The starting design is an 89-residue minibinder that rests two of its helices against a hydrogenase maturation protease from Planctomycetota.

Target sequence: MKSGALDHLILVVVGASLRGEMMDRPLGYRIADEIRQRLGKTSLWQTLVISDVLYLNDQRLTCLPTVSIGGPGVNNLAGVLYRELSPVLTVDGVLVVQMDPDQQDHRCSLWGMNHEQTVEALELFLKLGHLDHFLAGVTGQTQVK

Starting binder: SDFAEVLIEFLFSLSIPGVDPEEVVEKAEEMAEKVEEEYKKMDDDEEIKEEIEKLKELVEEMKENIDDIYFYFYILEEIIAVVIDMLDQ

Predicted structure:
């Protein structure tokens, strides 16, 4: 059974540690809901929340569009992306939003120096239209509410 | 195929906002039953049959560990991996 189901899958990745699962996974579900709202119920695109351990150990997943949540101390993918993506937003050196502004790399990373600042990074990602920019790049279409 | 569509529905049912582990377990039980029902409409495939049996075991294990959030998410991710393996076949 080969369905191409992964062709329209957006991943949200959080840290697999106890702290990551307790603190950041709820943020993962929050942003997955924001993605679904923007894409609409008729979209072929689906969103899945997983840990950095599952993501980094399955090559079928690492090529998919991805939103990473949580800093390198709790999420190994954030460490990878810190070296590979340019920041599009920093606030006083404590908030990080990384995304390819040309959307040729469909991975992005959101975090702060603590959990409260990671929440703030996510809120700014939403408020400033960066999620919309990311989704336009991933899907090739302006989002339908 | 109808089987692939059920697997896709299962996969995305596990990312429900406002996660209540009891609701996720209930949904996983429902979806595992649907997967098995769609499989029964198909020609025998021993590899898929084994994955379905593993899926059912994992759902029971998730239910048994609902109070241990670390093991709950560990098992949830094992379920996700099994569903992806079946989709990739």
């Amino acid at each position: 059974m080969k369905s191409g189901a992964l062709d329209h899958l957006i991943l949200v990745v959080v840290g697999a540690s106890l702290r990551g699962e307790m603190m950041d996974r709820p943020l993962g579900y929050r942003i997955a809901d924001e993605i679904r709202q923007r894409l609409g119920k008729t979209s072929l695109w689906q969103t899945l929340v997983i840990s950095d351990v599952l993501y980094l150990n399955d090559q079928r997943l690492t090529c998919l569009p991805t939103v990473s949540i949580g800093g390198p101390g709790v999420n190994n993918l954030a460490g990878v992306l810190y070296r590979e993506l340019s920041p599009v937003l920093t606030v006083d050196g404590v908030l990080v939003v990384q995304m390819d502004p040309d959307q040729q790399d469909h991975r992005c990373s959101l975090w702060g120096m603590n959990h409260e600042q990671t929440v703030e990074a996510l809120e700014l990602f939403l408020k400033l239209g960066h999620l919309d920019h990311f989704l336009a790049g991933v899907t090739g279409q302006t989002q339908v509410k | 195929s109808d089987f692939a569509e059920v697997l896709i529905e299962f996969l995305f049912s596990l990312s429900i906002p406002g996660v209540d582990p009891e609701e996720v377990v209930e949904k996983a039980e429902e979806m595992a039953e649907k997967v098995e029902e769609e499989y029964k409409k198909m020609d025998d495939d021993e590899e898929i049959k084994e994955e379905i049996e593993k899926l059912k075991e994992l759902v029971e294990e998730m239910k048994e560990n609902i109070d241990d959030i670390y093991f709950y998410f560990y098992i949830l991710e094992e379920i996700i991996a099994v569903v992806i393996d079946m989709l990739d076949q």

Binder helix 1 lies against the target's A5, L9, Q46 and L48, while helix 4 spans the target's L18, R25, S51, L54 and R60. All structures and binding effects here are computed, not measured. Each variant is compared with the working design, the best one so far.

## Leucine at 84

Does I to L at position 84 improve the fit with the target? Yes, predicted binding improves. In helix 4, I84 only grazes the target's R60 and L61, whereas L84 packs against the target's L6 and hydrogen-bonds through its backbone to R60. Leucine branches farther from the backbone, which probably suits this spot, although a few contacts elsewhere are lost. The swap joins the working design.

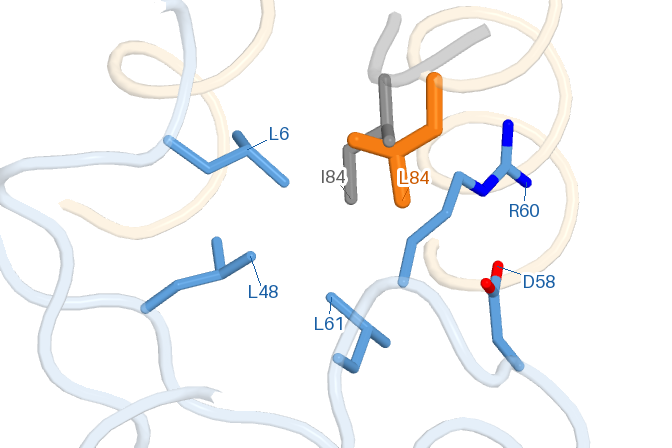
I to L at position 84 near target L6, R60 and L61, with the old side chain gray, the new one orange and target residues blue. Here and below, any dashes link polar atoms that lie close in one sampled model; the text counts only contacts that most of the models share.

## Positions 80 and 88

Is binding impaired by I to Y at position 80 with D to E at position 88? Yes, it is predicted to be. Y80 adds the target's I50 to its contacts with L48 and L54. E88 keeps the salt bridge to target R60 but leaves M1, and binder S15 loses its hydrogen bond to target V49. The bulky ring may shift the fit, though neither swap can be blamed alone.

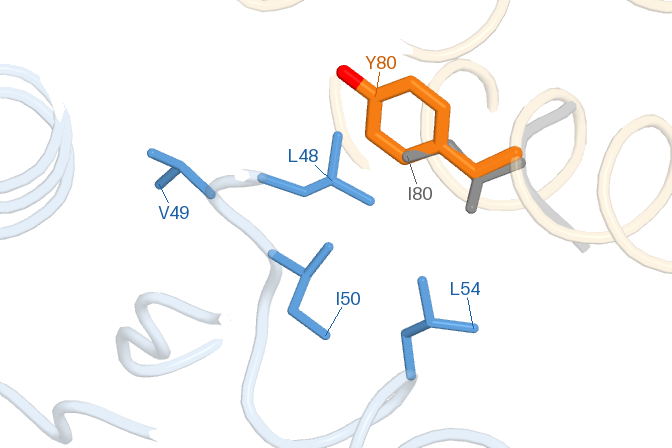
I to Y at position 80, with target L48, I50 and L54.

## Positions 69 and 73

Would I to E at position 69 with F to K at position 73 make a stronger or weaker candidate? Weaker, the predictions suggest. E69 largely gives up packing on the target's M22. F73 lies against target E21, R25 and Y29, but K73 retains only R25, a fellow positive charge. Lost packing and uncompensated repulsion could both contribute.

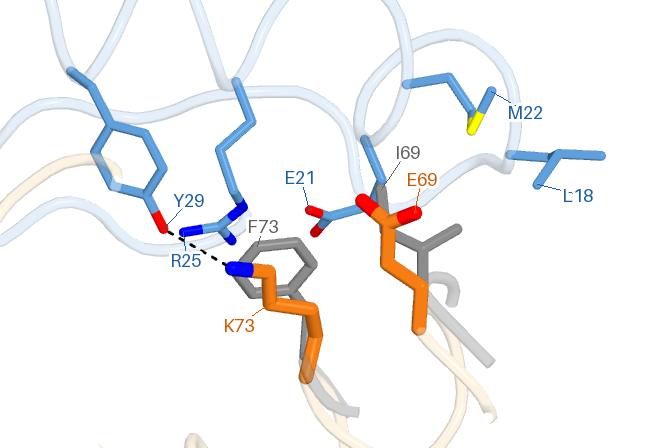
F to K at position 73 and I to E at position 69, with target E21, M22, R25 and Y29.

## Positions 15 and 81

Are S to G at position 15 and A to V at position 81 a help or a hindrance? A predicted help. In helix 1, G15 gives up serine's packing on target L48 and its hydrogen bond to V49. V81 merely brushes target L54 and R60, while binder L84 gains packing on R60. These contacts do not clearly explain the gain. Both swaps carry forward.

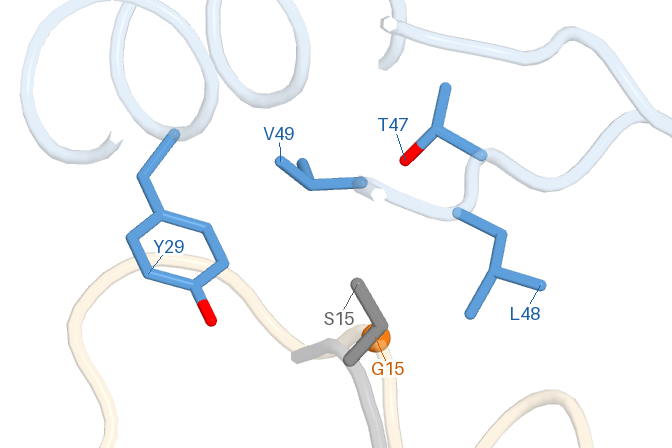
S to G at position 15, with target T47, L48 and V49.

## Positions 70 and 88

Does Y to I at position 70 with D to E at position 88 improve complementarity? No, predicted binding is about the same. I70 still covers the target's S17 and L18 and adds E21. E88 keeps the salt bridge to target R60 but loses a hydrogen bond to M1. Each replacement seems to do much the same job, and neither is kept.

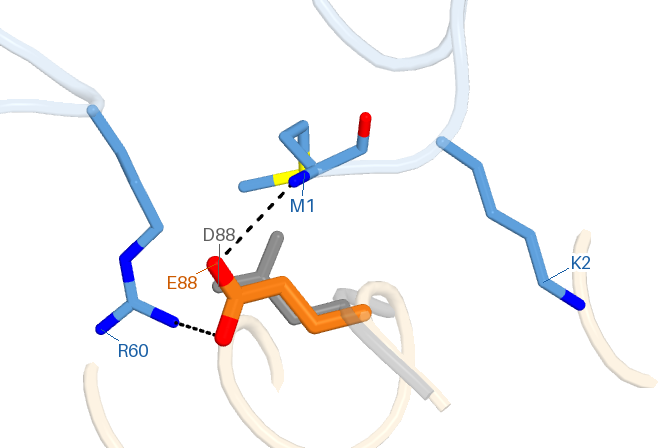
D to E at position 88, with target M1, K2 and R60.

## Positions 14 and 84

Does binding suffer from L to M at position 14 with L to Y at position 84? Yes, severely in the model. M14 loses a faint contact with target L48. Y84 still packs on target L6, R60 and L61, but its backbone hydrogen bond disappears, as does binder D88's hold on target M1. The ring may be too large, although the swaps are not tested separately.

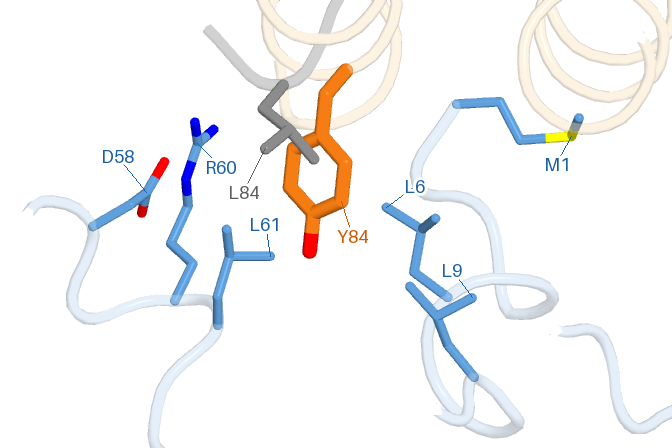
L to Y at position 84, with target L6, R60 and L61.

## Positions 85 and 87

Would D to E at position 85 with L to R at position 87 give a stronger or weaker binder? Much weaker, by prediction. E85 preserves the salt bridge to target R60, and R87 only skims the target's N-terminal loop. Binder L84 loses target L61, and binder D88 loses target M1. A positive charge near the target's K2 may be unwelcome, but the contacts hardly explain so large a drop.

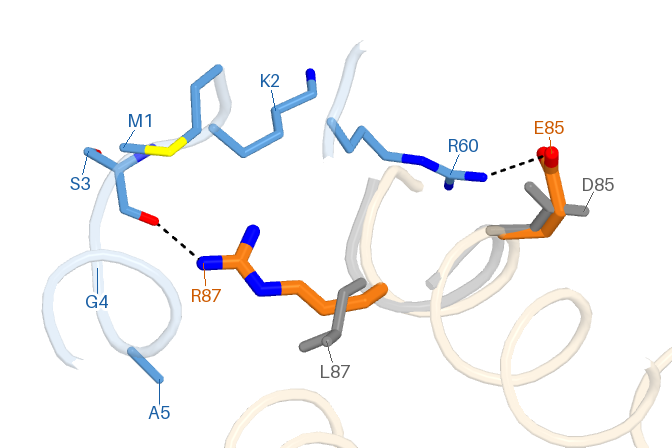
L to R at position 87 and D to E at position 85, with target K2, A5 and R60.

## Positions 70 and 77

What is the verdict on Y to H at position 70 with E to Q at position 77? A hindrance, as modelled. H70 keeps target L18 but loses S17. Q77 still hydrogen-bonds to the backbone of target S51, yet loses the bond to its side chain and the salt bridge to R25. Glutamine is similar in shape but neutral, so the missing charge is a plausible cause.

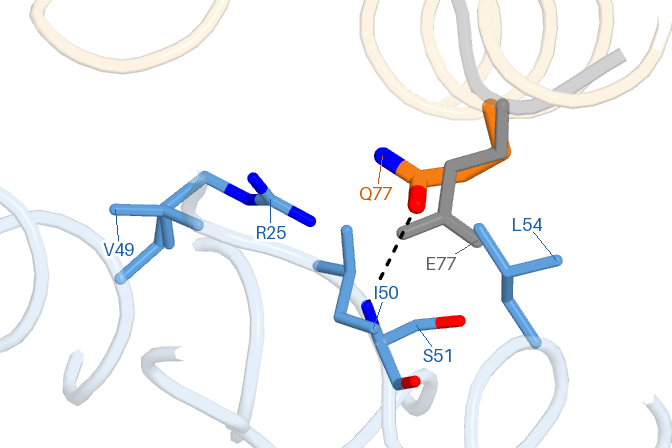
E to Q at position 77, with target R25, S51 and L54.

## Positions 69 and 77

Do I to Y at position 69 and E to L at position 77 improve the interface? No, computed binding worsens sharply. Y69 gains packing and a hydrogen bond at target E21. L77 packs on target I50 and L54 but can offer R25 and S51 no polar partner. The added contacts apparently cannot replace that network.

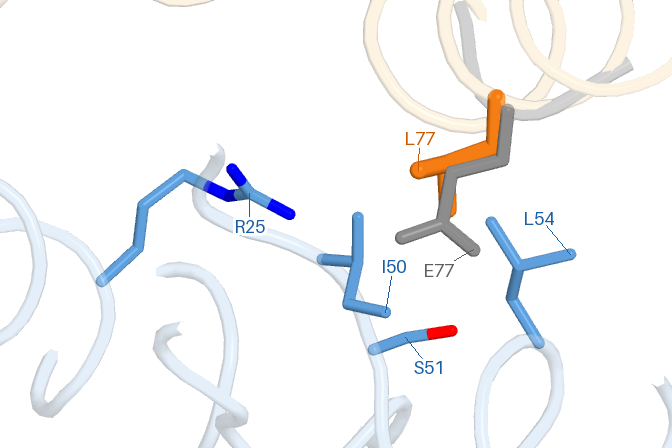
E to L at position 77, with target R25, I50, S51 and L54.

## Methionine at 4

Is binding impaired by A to M at position 4? No, it is expected to be preserved. Neither side chain at this helix 1 position makes lasting contact with the target, which probably explains the tolerance. The working design keeps A4.

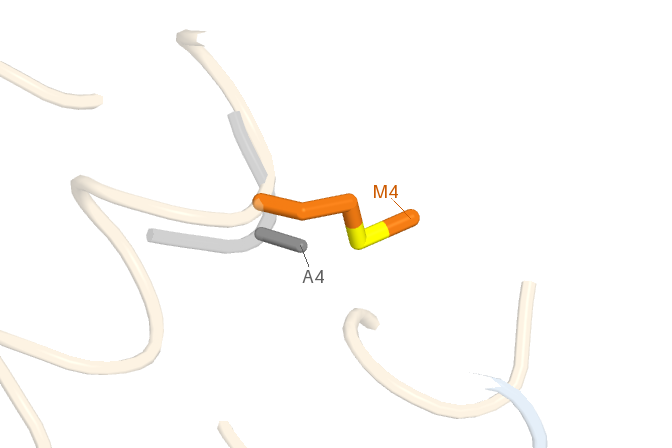
A to M at position 4, with no target residue close enough to draw.

## Positions 73 and 84

Would F to Y at position 73 with L to Q at position 84 strengthen or weaken the candidate? Weaken it greatly, the model suggests. No reliable bound arrangement emerges, so the new contacts are unknown. Polar glutamine may be a poor substitute for leucine against target L6 and L61, though the hydroxyl added where F73 meets target E21 and R25 could also matter.

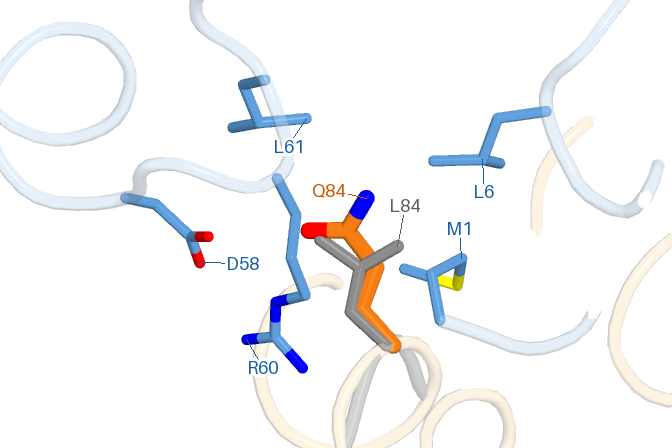
L to Q at position 84, laid onto the earlier design's pose, with target L6, R60 and L61.

## Positions 12 and 89

Do F to P at position 12 and Q to M at position 89 help or hinder? They hinder predicted binding. P12 keeps target Q46 but loses the ring's packing on L9, and proline, lacking a backbone NH, may distort helix 1. At the binder's tip, M89 loses only a glancing contact with target K2, making proline the likelier cause.

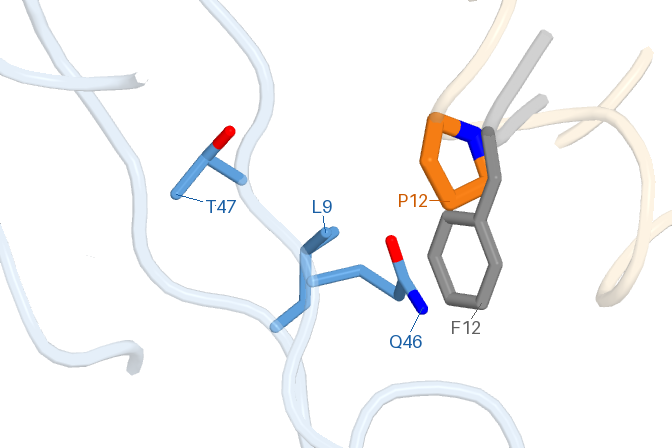
F to P at position 12, with target L9, Q46 and T47.

## Serine at 84

Does L to S at position 84 improve complementarity? No, predicted binding falls steeply, and the model cannot place the binder with confidence. This lone swap shows how much the design depends on the position. Small, polar serine presumably cannot fill the space among target L6, R60 and L61.

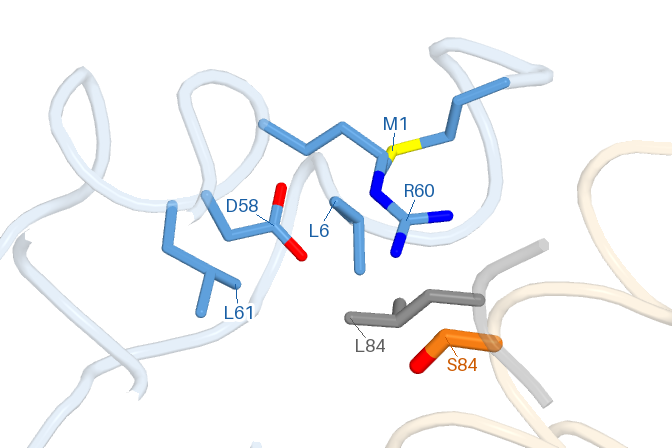
L to S at position 84, with target L6, R60 and L61.

## Positions 17 and 87

Is binding harmed by P to I at position 17 with L to D at position 87? Yes, according to the prediction. The loop residue P17 rests on the target's Y29, A32, D33 and R36, while I17 has no lasting contact. D87 only brushes target A5. Binder L11, F12 and I80 also lose packing, so proline's rigidity may help seat the binder, though its effect is not isolated.

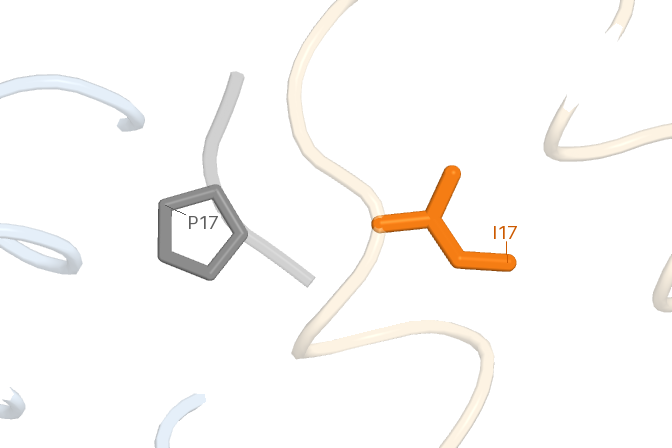
P to I at position 17, with the old binder laid onto the new pose and no target residue close enough to draw.

## Positions 70 and 73

Would Y to L at position 70 with F to R at position 73 make a stronger or weaker candidate? Stronger, it seems from the model. L70 keeps target L18 while releasing S17. R73 retains phenylalanine's packing on target E21 and R25 and adds a salt bridge to E21, which the earlier lysine did not make. That pairing may outweigh repulsion from R25, but L70 could share the credit. Both swaps enter the working design.

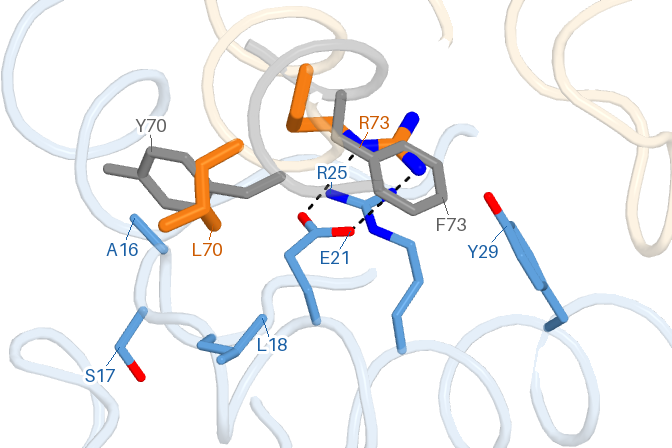
F to R at position 73 and Y to L at position 70, with target S17, L18, E21 and R25.

## Positions 77 and 85

How do E to L at position 77 and D to L at position 85 fare? They are a major predicted hindrance, leaving no trustworthy bound structure. Together they remove the acids that pair with target R25 and R60, along with the hydrogen-bonding partner for S51. Leucine can replace none of these interactions, which probably explains the result.

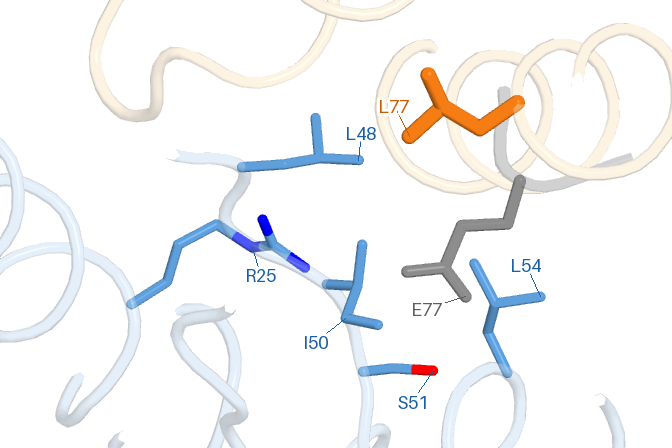
E to L at position 77, laid onto the earlier design's pose, with target R25, S51 and L54.

## What this target wants

The best design carries G15, L70, R73, V81 and L84. It is predicted to bind far better than the start, with a confidently modelled interface.

Final binder: SDFAEVLIEFLFSLGIPGVDPEEVVEKAEEMAEKVEEEYKKMDDDEEIKEEIEKLKELVEEMKENIDDILFYRYILEEIIVVVLDMLDQ

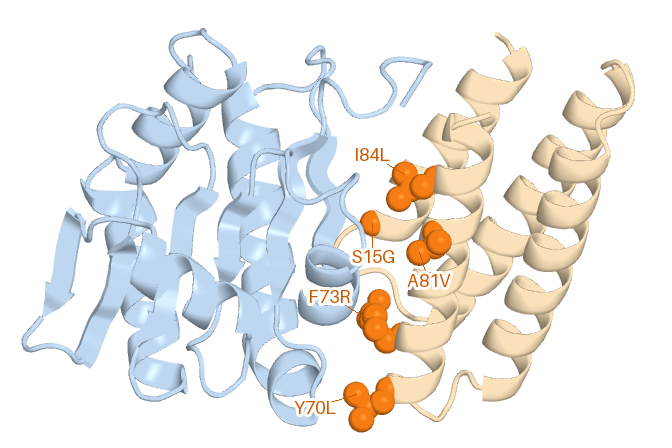
The final complex, with the target pale blue, the binder pale orange and side chains that differ from the start as orange spheres.

The predictions favor a helix 4 that combines nonpolar packing with well-placed charges. The clearest preference is leucine at position 84, near target L6 and R60: it beats isoleucine and serine directly, and variants with tyrosine or glutamine fare far worse. Position 77 appears to need an acid for target R25 and S51, and acids at 85 and 88 pair with target R60. Arginine at 73, reaching target E21, is favored together with leucine at 70 on target L18.

Binder I8, L11, F12, P17 and I80 supply further nonpolar packing, and glycine at 15 is favored alongside valine at 81. On this evidence, avoid neutralizing E77, putting polar or bulky side chains at 84, introducing proline into helix 1 or replacing P17, bearing in mind that most of these lessons come from paired swaps.